This tutorial follows a small two-helix binder as it was redesigned against FlgN, a bacterial chaperone that works in flagellum assembly. Structures and outcomes alike were computed, not measured, so every verdict below is a prediction.

Target, FlgN protein: MDNEMPRLISFYEEKKSTLFLILNNTQKHEEAIKNQDISQLEDLLSERQVLMRKVDEINNLINDLYQGNPSNIKLNNVRIESKKAECKKILGQIILVDEKNNKLFKGEYLALKQKITDIKANNNLRNAYYPSKQSSFGYFVDLKK

Starting binder: DDNKDENKKNSKEVVFIFILWTRNFRLFIRLIRFAVEEEDGEEKEEKKEEAEKVERKLKEMEKEREKEIEEILSE

Computed backbone of the complex, before any changes:
């Protein structure tokens, strides 16, 4: 009982600390996305994946502790409930930031697709006006910009 | 010429952005799964349904993406 409660508190404190690191990492995505910084995004996502695996490991340790002491599951005190609530709050913050990041990714993707489409449309318009048969006429204009 | 070179660069960039977006979305699904584990009762079932919706959206996005990227690169 007493030995397992300090371990449980320690697991939740480590989980809270890890979730703060995930939040800090996730908050850095916005600028990296806006700058199209591929290298920074790769590093940020790889780091976050490692941190999330650590959260998985901590969750497994917590679950093992409860399964090894099923008669003690209802002995959550106000301190444990407070730690759980803190983790839940941080996780909610991470999810909200990441929802914004997903919208930013979609925006960047769609903007690039539109740019590709616009360039193709401009090429088709040029080909319609200036077939290759008479490229020496003075009304041809260099449309490269 | 310059327009073809610019679109070749844009096509590479769009592939990179989609790959990173897909990786981010997979980690987002895992965040939702963490949130499911923190809930009990009816709220847990609601979050499970949300997680399943997000996961189906990812699978649809991956299938559509492969077609879109192939079309972009084939030109």

In the starting design, helix 1 did most of the work. Its middle was greasy: binder L20 sat among target residues I38, L41, E42, L45 and F105, while binder F34, further along, nestled against M52, V55, D56 and L91. Near the start of the helix, N3, N7 and N10 lay by target I116, I119 and N123. Charge pairs framed the site, with binder R30 facing target D56, E38 facing K15 and E39 facing K88. Helix 2 contributed less, chiefly E68, which paired with target K113 and hydrogen-bonded to Y109, and I72, which touched I116.

Each new design altered the running best, and its swaps were kept only if the prediction improved.

## Design 1: F16W + L31F + E39Q

Predicted binding by the F16W + L31F + E39Q design trailed that of the running best by a wide margin, so the start stayed in place. F16 had rested on target I38; W16 moved to E42, with a hydrogen bond there. F31 gave up I94 and D98 for L19, I22, V55 and L91, keeping M52. Q39 lost the salt bridge to K88, as expected of a side chain without charge. The whole pose shifted, so the loss can't be pinned on one swap.

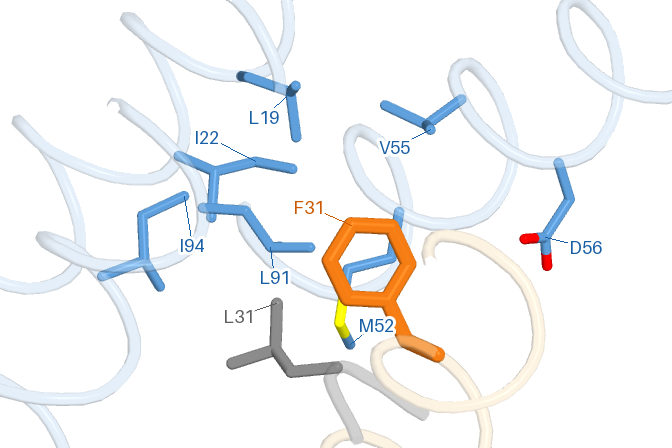
Close-up of L31F, with the old side chain in gray, the new one in orange and target residues, including M52, V55 and L91, in blue. These views use one predicted model apiece and draw its polar contacts as dashes; the description keeps to bonds found in a majority of the models.

## Design 2: R30K + I72V

Following R30K + I72V, predicted binding to the target was greatly reduced, and the running best was unchanged. K30 still touched M52 and kept the salt bridge to D56, since lysine carries the same positive charge as arginine. On helix 2, I72 had met target I116, and the shorter V72 had no steady contact. The binder also shifted, and N3 and N7 lost contacts with I119 and I116. These contacts don't settle which swap mattered.

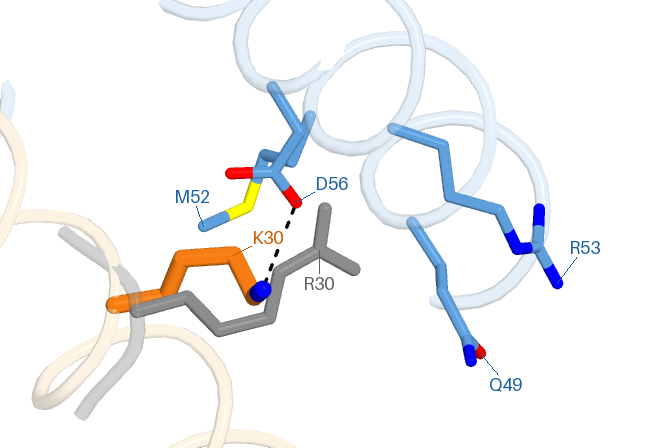
Close-up of R30K, with target residues Q49, M52, R53 and D56.

## Design 3: D2L + E6D + E38K

With D2L + E6D + E38K, the modelled association of this binder with the target seemed to deteriorate badly, and none of the swaps was kept. Position 2 had no steady contact before or after. D6, one carbon shorter than E6, no longer reached I119. E38 had formed a salt bridge with target K15; K38 ended up only brushing N63. Reversing the charge opposite a lysine probably hurt, though the pose moved and the swaps came together.

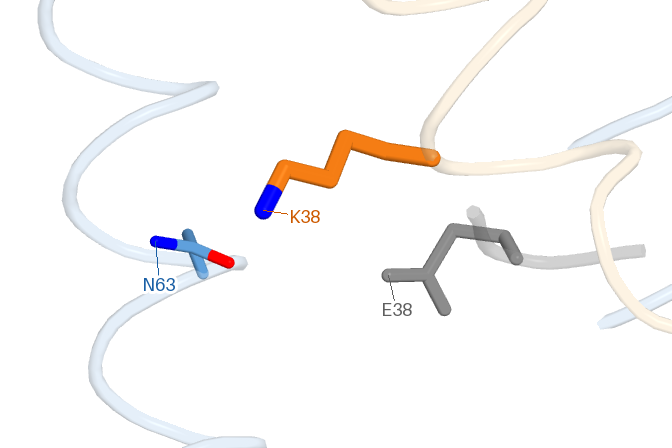
Close-up of E38K, with the old binder laid onto the new pose and target residue N63.

## Design 4: S11T + F34P + E75N

In this binder, S11T + F34P + E75N sharply reduced predicted binding, and the running best held its place. Before the swaps, S11 grazed target I116, F34 filled a pocket of M52, V55, D56 and L91, and E75 lay against K120. The model of the new design was too uncertain for its contacts to be read. A likely factor is proline, which tends to disrupt a helix and here also replaced a large aromatic ring.

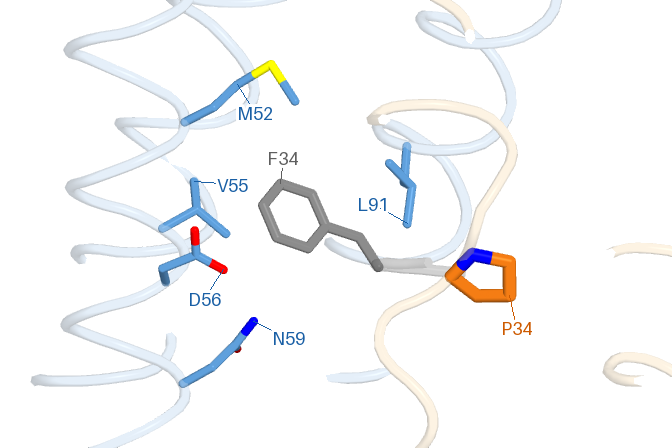
Close-up of F34P, with the variant laid onto the earlier design's pose and target residues M52, V55, D56, N59 and L91.

## Design 5: F16M + L20V + E43D

Predicted binding by the F16M + L20V + E43D design resembled that of the running best, which was retained. M16 still covered target I38. V20 kept I38, L41 and F105 but let go of E42 and L45, while D43 lost a glancing touch on K88. Nearby, binder R23 gained hydrogen bonds to Q49 and to the backbone of E42. The replacements at 16 and 20 stayed nonpolar, which may be why little changed.

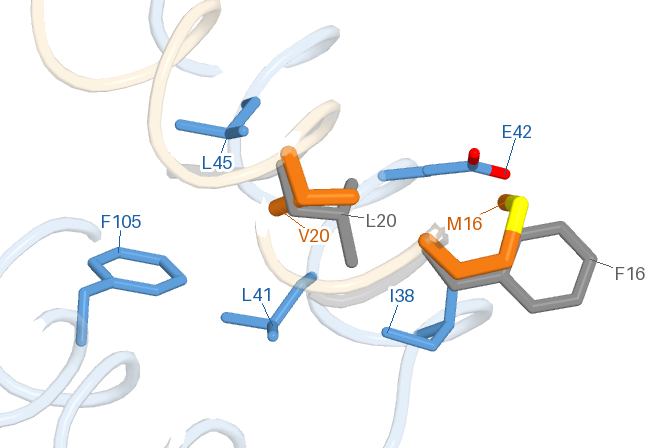
Close-up of L20V and F16M, with target residues I38, L41, E42, L45 and F105.

## Design 6: F25Y + F34Q + E38D

Following F25Y + F34Q + E38D, predicted binding to the target was reduced, and the running best stayed. Y25 kept its contact with target N102. Q34 held on to L91 and gained a hydrogen bond to N59, but lost M52, V55 and D56; binder E37 lost its own bond to N59. D38 no longer formed the salt bridge to K15. A polar side chain probably suits the greasy surroundings of position 34 poorly, though E38D may share the blame.

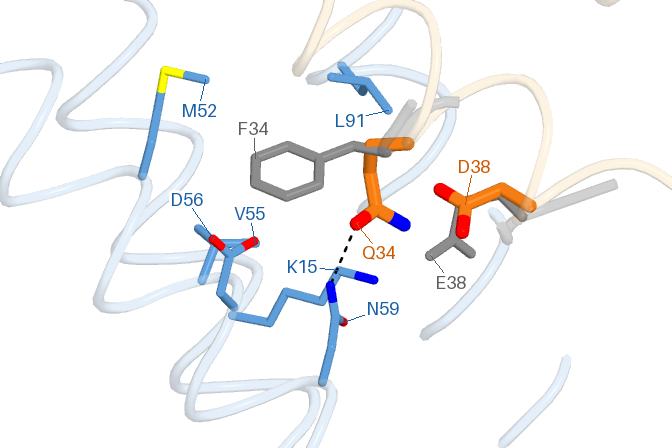
Close-up of F34Q and E38D, with target residues K15, M52, V55, D56, N59 and L91.

## Design 7: N24S + R30K

With N24S + R30K, the modelled association of this binder with the target seemed to hold, but not to improve, so neither swap was kept. N24, midway along helix 1, had hydrogen-bonded to target H29, R48, D98 and N102. S24 lost all four bonds and kept only its contacts with L45 and F105. K30 preserved both M52 and the salt bridge to D56. The inference is that the bonds from N24 contributed little to the predicted binding.

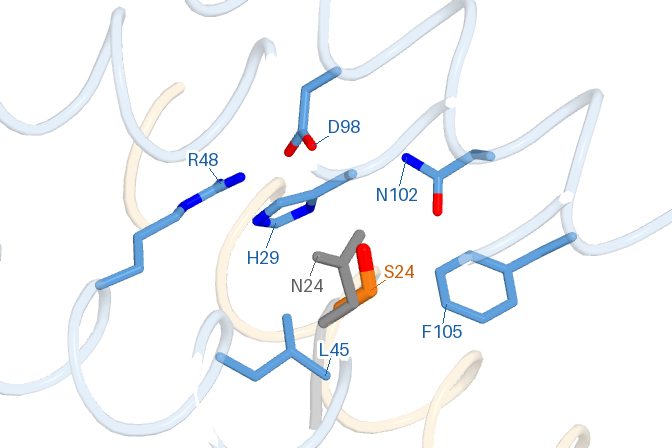
Close-up of N24S, with target residues H29, L45, R48, D98, N102 and F105.

## Design 8: E68W + I72M

In this binder, E68W + I72M sharply reduced predicted binding, and the running best remained. E68 had joined target K113 in a salt bridge and Y109 in a hydrogen bond. W68 had neither, and merely skimmed M52 and D56 in a shifted pose. M72 lost I116. Tryptophan, being uncharged, can't replace the salt bridge to K113, a plausible part of the loss.

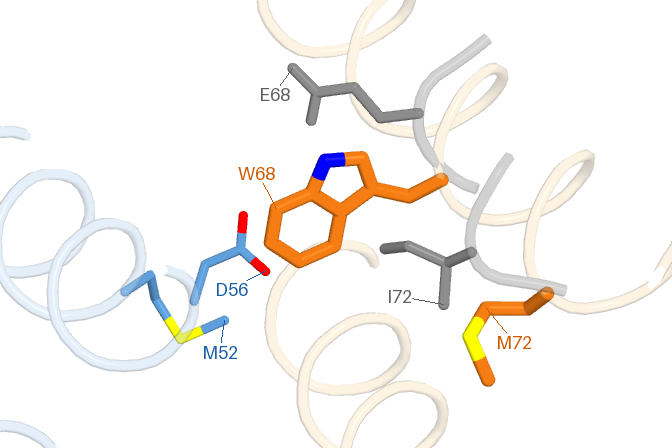
Close-up of E68W and I72M, with the old binder laid onto the new pose and target residues M52 and D56.

## Design 9: E13Q + F34A + E68V

Predicted binding by the E13Q + F34A + E68V design trailed that of the running best, which carried on. Q13 exchanged target L112 for I38 and a hydrogen bond to E42. A34 kept only a faint touch on N59, and V68 kept Y109 but lost K113. Alanine is probably too small to fill the space left by phenylalanine, but the pose shifted and three swaps were in play.

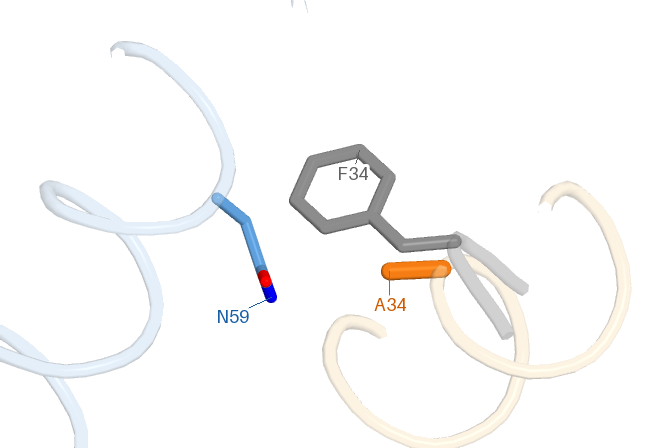
Close-up of F34A, with the old binder laid onto the new pose and target residue N59.

## Design 10: E13A + A35I + E39D

Following E13A + A35I + E39D, predicted binding to the target was greatly reduced, and the running best stood. Yet A13 still met target L112, I35 kept L91 and added I95, and D39 kept its salt bridge to K88. Binder E37 did lose its hydrogen bond to N59. The contacts don't account for so large a drop.

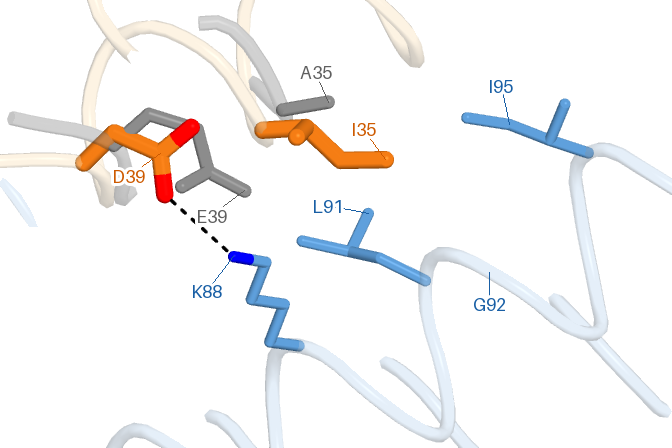
Close-up of A35I and E39D, with target residues K88, L91, G92 and I95.

## Design 11: D2N + L27F + E68H

With D2N + L27F + E68H, the modelled association of this binder with the target seemed to deteriorate, and the running best was kept. Position 2 again had no steady contact. F27 kept target R48 and M52 but traded Q49 for I22. H68 retained the hydrogen bond to Y109 and lost the salt bridge to K113. Losing that charge pair may have contributed, though L27F can't be ruled out.

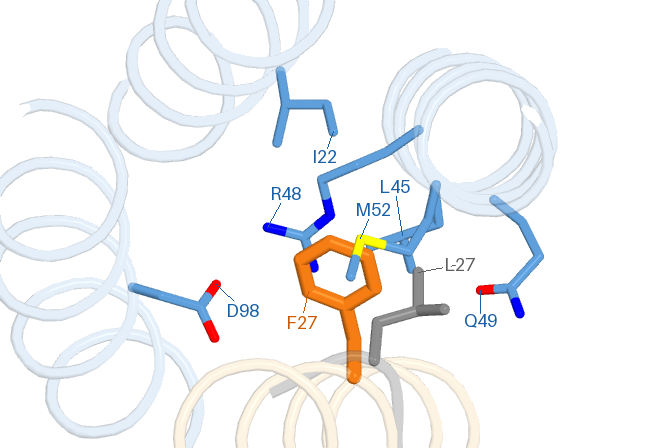
Close-up of L27F, with target residues I22, L45, R48, Q49, M52 and D98.

## Design 12: I17V + F34A

In this binder, I17V + F34A reduced predicted binding, and the running best was left as it was. I17 had touched target Y109; in a shifted pose, V17 met L41, E42 and F105 instead. A34 again gave up M52, V55, D56 and L91, leaving a slight touch on N59. The lost bulk at 34 is a reasonable suspect, but I17V was not tested apart from it.

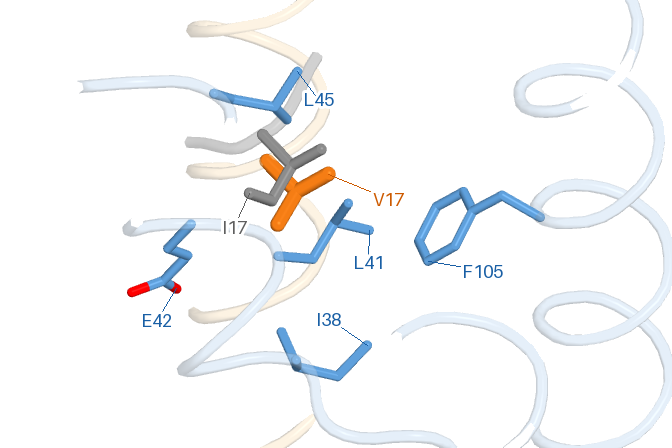
Close-up of I17V, with the old binder laid onto the new pose and target residues I38, L41, E42, L45 and F105.

## Design 13: N24A + A35M

Predicted binding by the N24A + A35M design surpassed that of the running best, and both swaps were carried forward. A24 gave up the four hydrogen bonds of N24 and its contact with target L45, keeping F105. M35 held L91 and added K88, and the backbone of binder L27 gained a hydrogen bond to R48. Methionine's longer nonpolar side chain probably helped by covering more of the target, though the two swaps weren't separated.

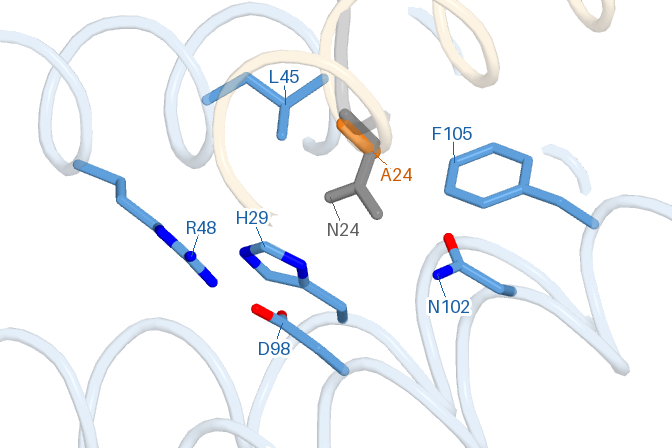
Close-up of N24A, with target residues H29, L45, R48, D98, N102 and F105.

## Design 14: N10L + V14L + K47Y

Following N10L + V14L + K47Y, predicted binding to the target was enhanced, and all three swaps joined the running best. L10 kept target I116 and added K115. L14 kept Y109 and L112 and added K113 and I116. On helix 2, Y47 did no more than graze I95. Binder N7 lost its contacts with I116 and I119. More nonpolar surface at 10 and 14 is the likeliest source of the gain, shared in unknown proportion.

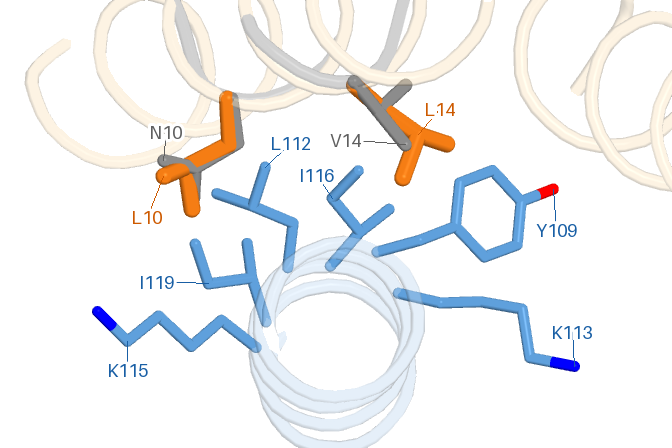
Close-up of V14L and N10L, with target residues Y109, L112, K113, K115, I116 and I119.

## Design 15: D1N + W21M + L27Q

With D1N + W21M + L27Q, the modelled association of this binder with the target seemed to deteriorate, so the running best kept its leucine-rich form. N1 touched nothing steadily, as before. M21 kept F105, K106 and Y109 but lost the hydrogen bond of W21 to N102. Q27 formed hydrogen bonds to R48, Q49 and the backbone of L45, while losing nonpolar contact with L45. Those new bonds evidently didn't offset the losses.

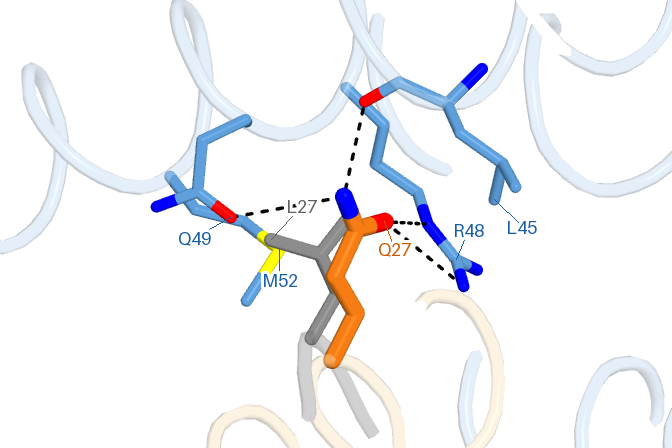
Close-up of L27Q, with target residues L45, R48, Q49 and M52.

## Design 16: S11W + E13M + I72E

In this binder, S11W + E13M + I72E did not alter predicted binding appreciably, and the swaps were not kept. W11 settled on target I116, which S11 had only grazed. M13 kept L112 and added Q36 and I38. E72 lost I116 and the backbone hydrogen bond that I72 had made to K120. Gains and losses may have balanced.

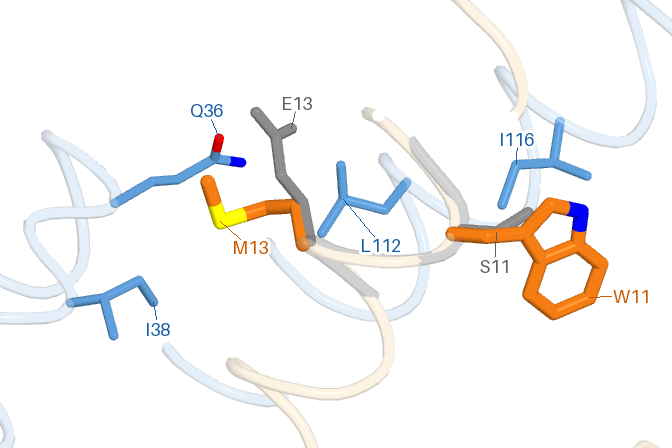
Close-up of E13M and S11W, with target residues Q36, I38, L112 and I116.

## Design 17: S11V + E13M + R65Y

Predicted binding by the S11V + E13M + R65Y design resembled that of the running best, which was retained. V11 rested on target I116, M13 again reached Q36, I38 and L112, and Y65 kept the contact R65 had made with Y109. Elsewhere, binder I32 lost I95 and I72 lost I116. Those losses may have offset the added nonpolar contact.

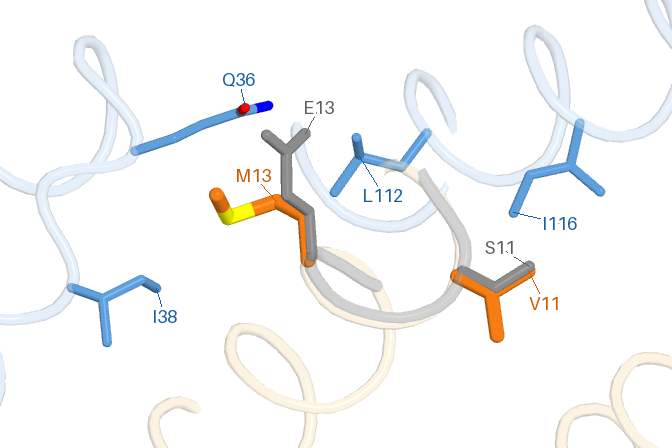
Close-up of E13M and S11V, with target residues Q36, I38, L112 and I116.

## Design 18: L14I + W21Y + F28Y

Following L14I + W21Y + F28Y, predicted binding to the target was reduced, and the running best stayed. I14 lost target K113. Y21 lost Y109 and the hydrogen bond to N102. Y28 gained a hydrogen bond to E99 but lost I95. Tyrosine's smaller ring system may cover less than tryptophan's at position 21, but the three swaps can't be told apart.

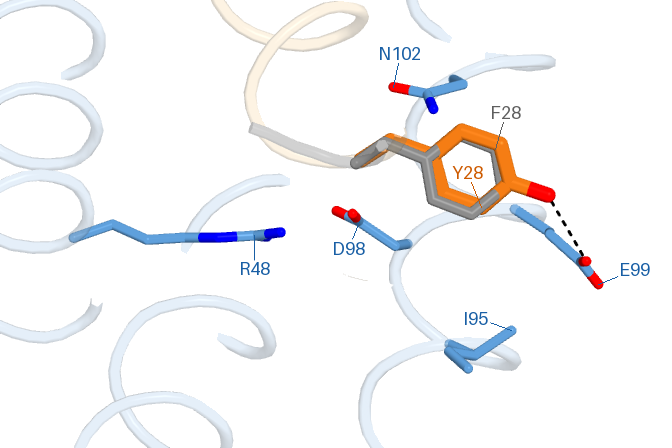
Close-up of F28Y, with target residues R48, I95, D98, E99 and N102.

## Design 19: L10K + F18N + A24K

With L10K + F18N + A24K, the modelled association of this binder with the target seemed to deteriorate, and the running best was not replaced. K10 still lay along target L112, I116 and I119. N18 nearly lost Y109. K24 gained a salt bridge to D98 and hydrogen bonds to H29, N101 and N102, but sat close to the like charge of R48. The smaller, polar N18 is one plausible cause among three.

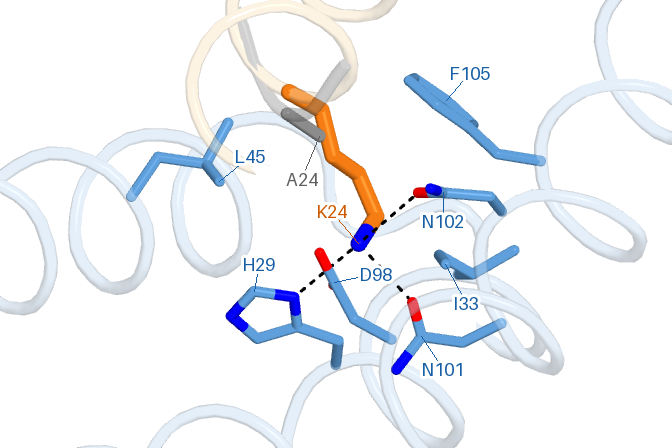
Close-up of A24K, with target residues H29, I33, L45, D98, N101, N102 and F105.

## The finished design

The overall best was the design from the fourteenth round, which carried N10L, V14L, N24A, A35M and K47Y and was predicted to bind better than the start.

Final binder: DDNKDENKKLSKELVFIFILWTRAFRLFIRLIRFMVEEEDGEEKEEYKEEAEKVERKLKEMEKEREKEIEEILSE

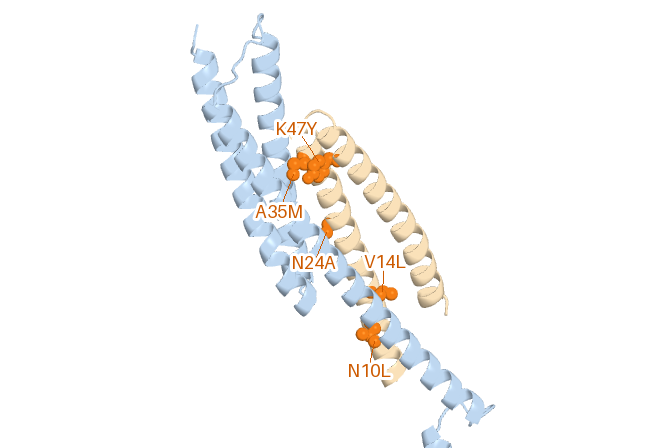
The whole final complex, with the target in pale blue, the binder in pale orange and the side chains that differ from the start as orange spheres.

## What this target wants from a binder

The predictions favor a long helix with a broad nonpolar face. Position 34 wants a large aromatic side chain: proline, glutamine and alanine all came with losses, always alongside other swaps. Leucine at 27 and tryptophan at 21 also look worth keeping, since every design that changed them fared worse. Leucine at 10 and 14 and methionine at 35 belonged to the improved designs. Shape may matter at 35, because isoleucine there came with a large loss.

Some positions looked forgiving. Methionine at 16 and valine at 20 were tolerated together, as was methionine at 13 in two designs. Position 24 seemed not to need its hydrogen bonds: serine held level, alanine was part of a gain, and lysine was part of a loss.

At the edges, the predictions favor acids facing the target's lysines: E38 toward K15, E39 toward K88 and E68 toward K113. Every design that altered one of these did worse, even where aspartate kept the salt bridge at 39, though none was altered alone. Lysine could stand in for arginine at 30, opposite target D56, in one design, but its other trial, paired with I72V, went badly. Position 72 remains unclear, as valine and methionine accompanied large losses while glutamate later did not.

The things to avoid, then, are proline within helix 1, small or polar replacements on its greasy face, and the loss of acids opposite lysines. New hydrogen bonds did not reliably make up for lost nonpolar contact.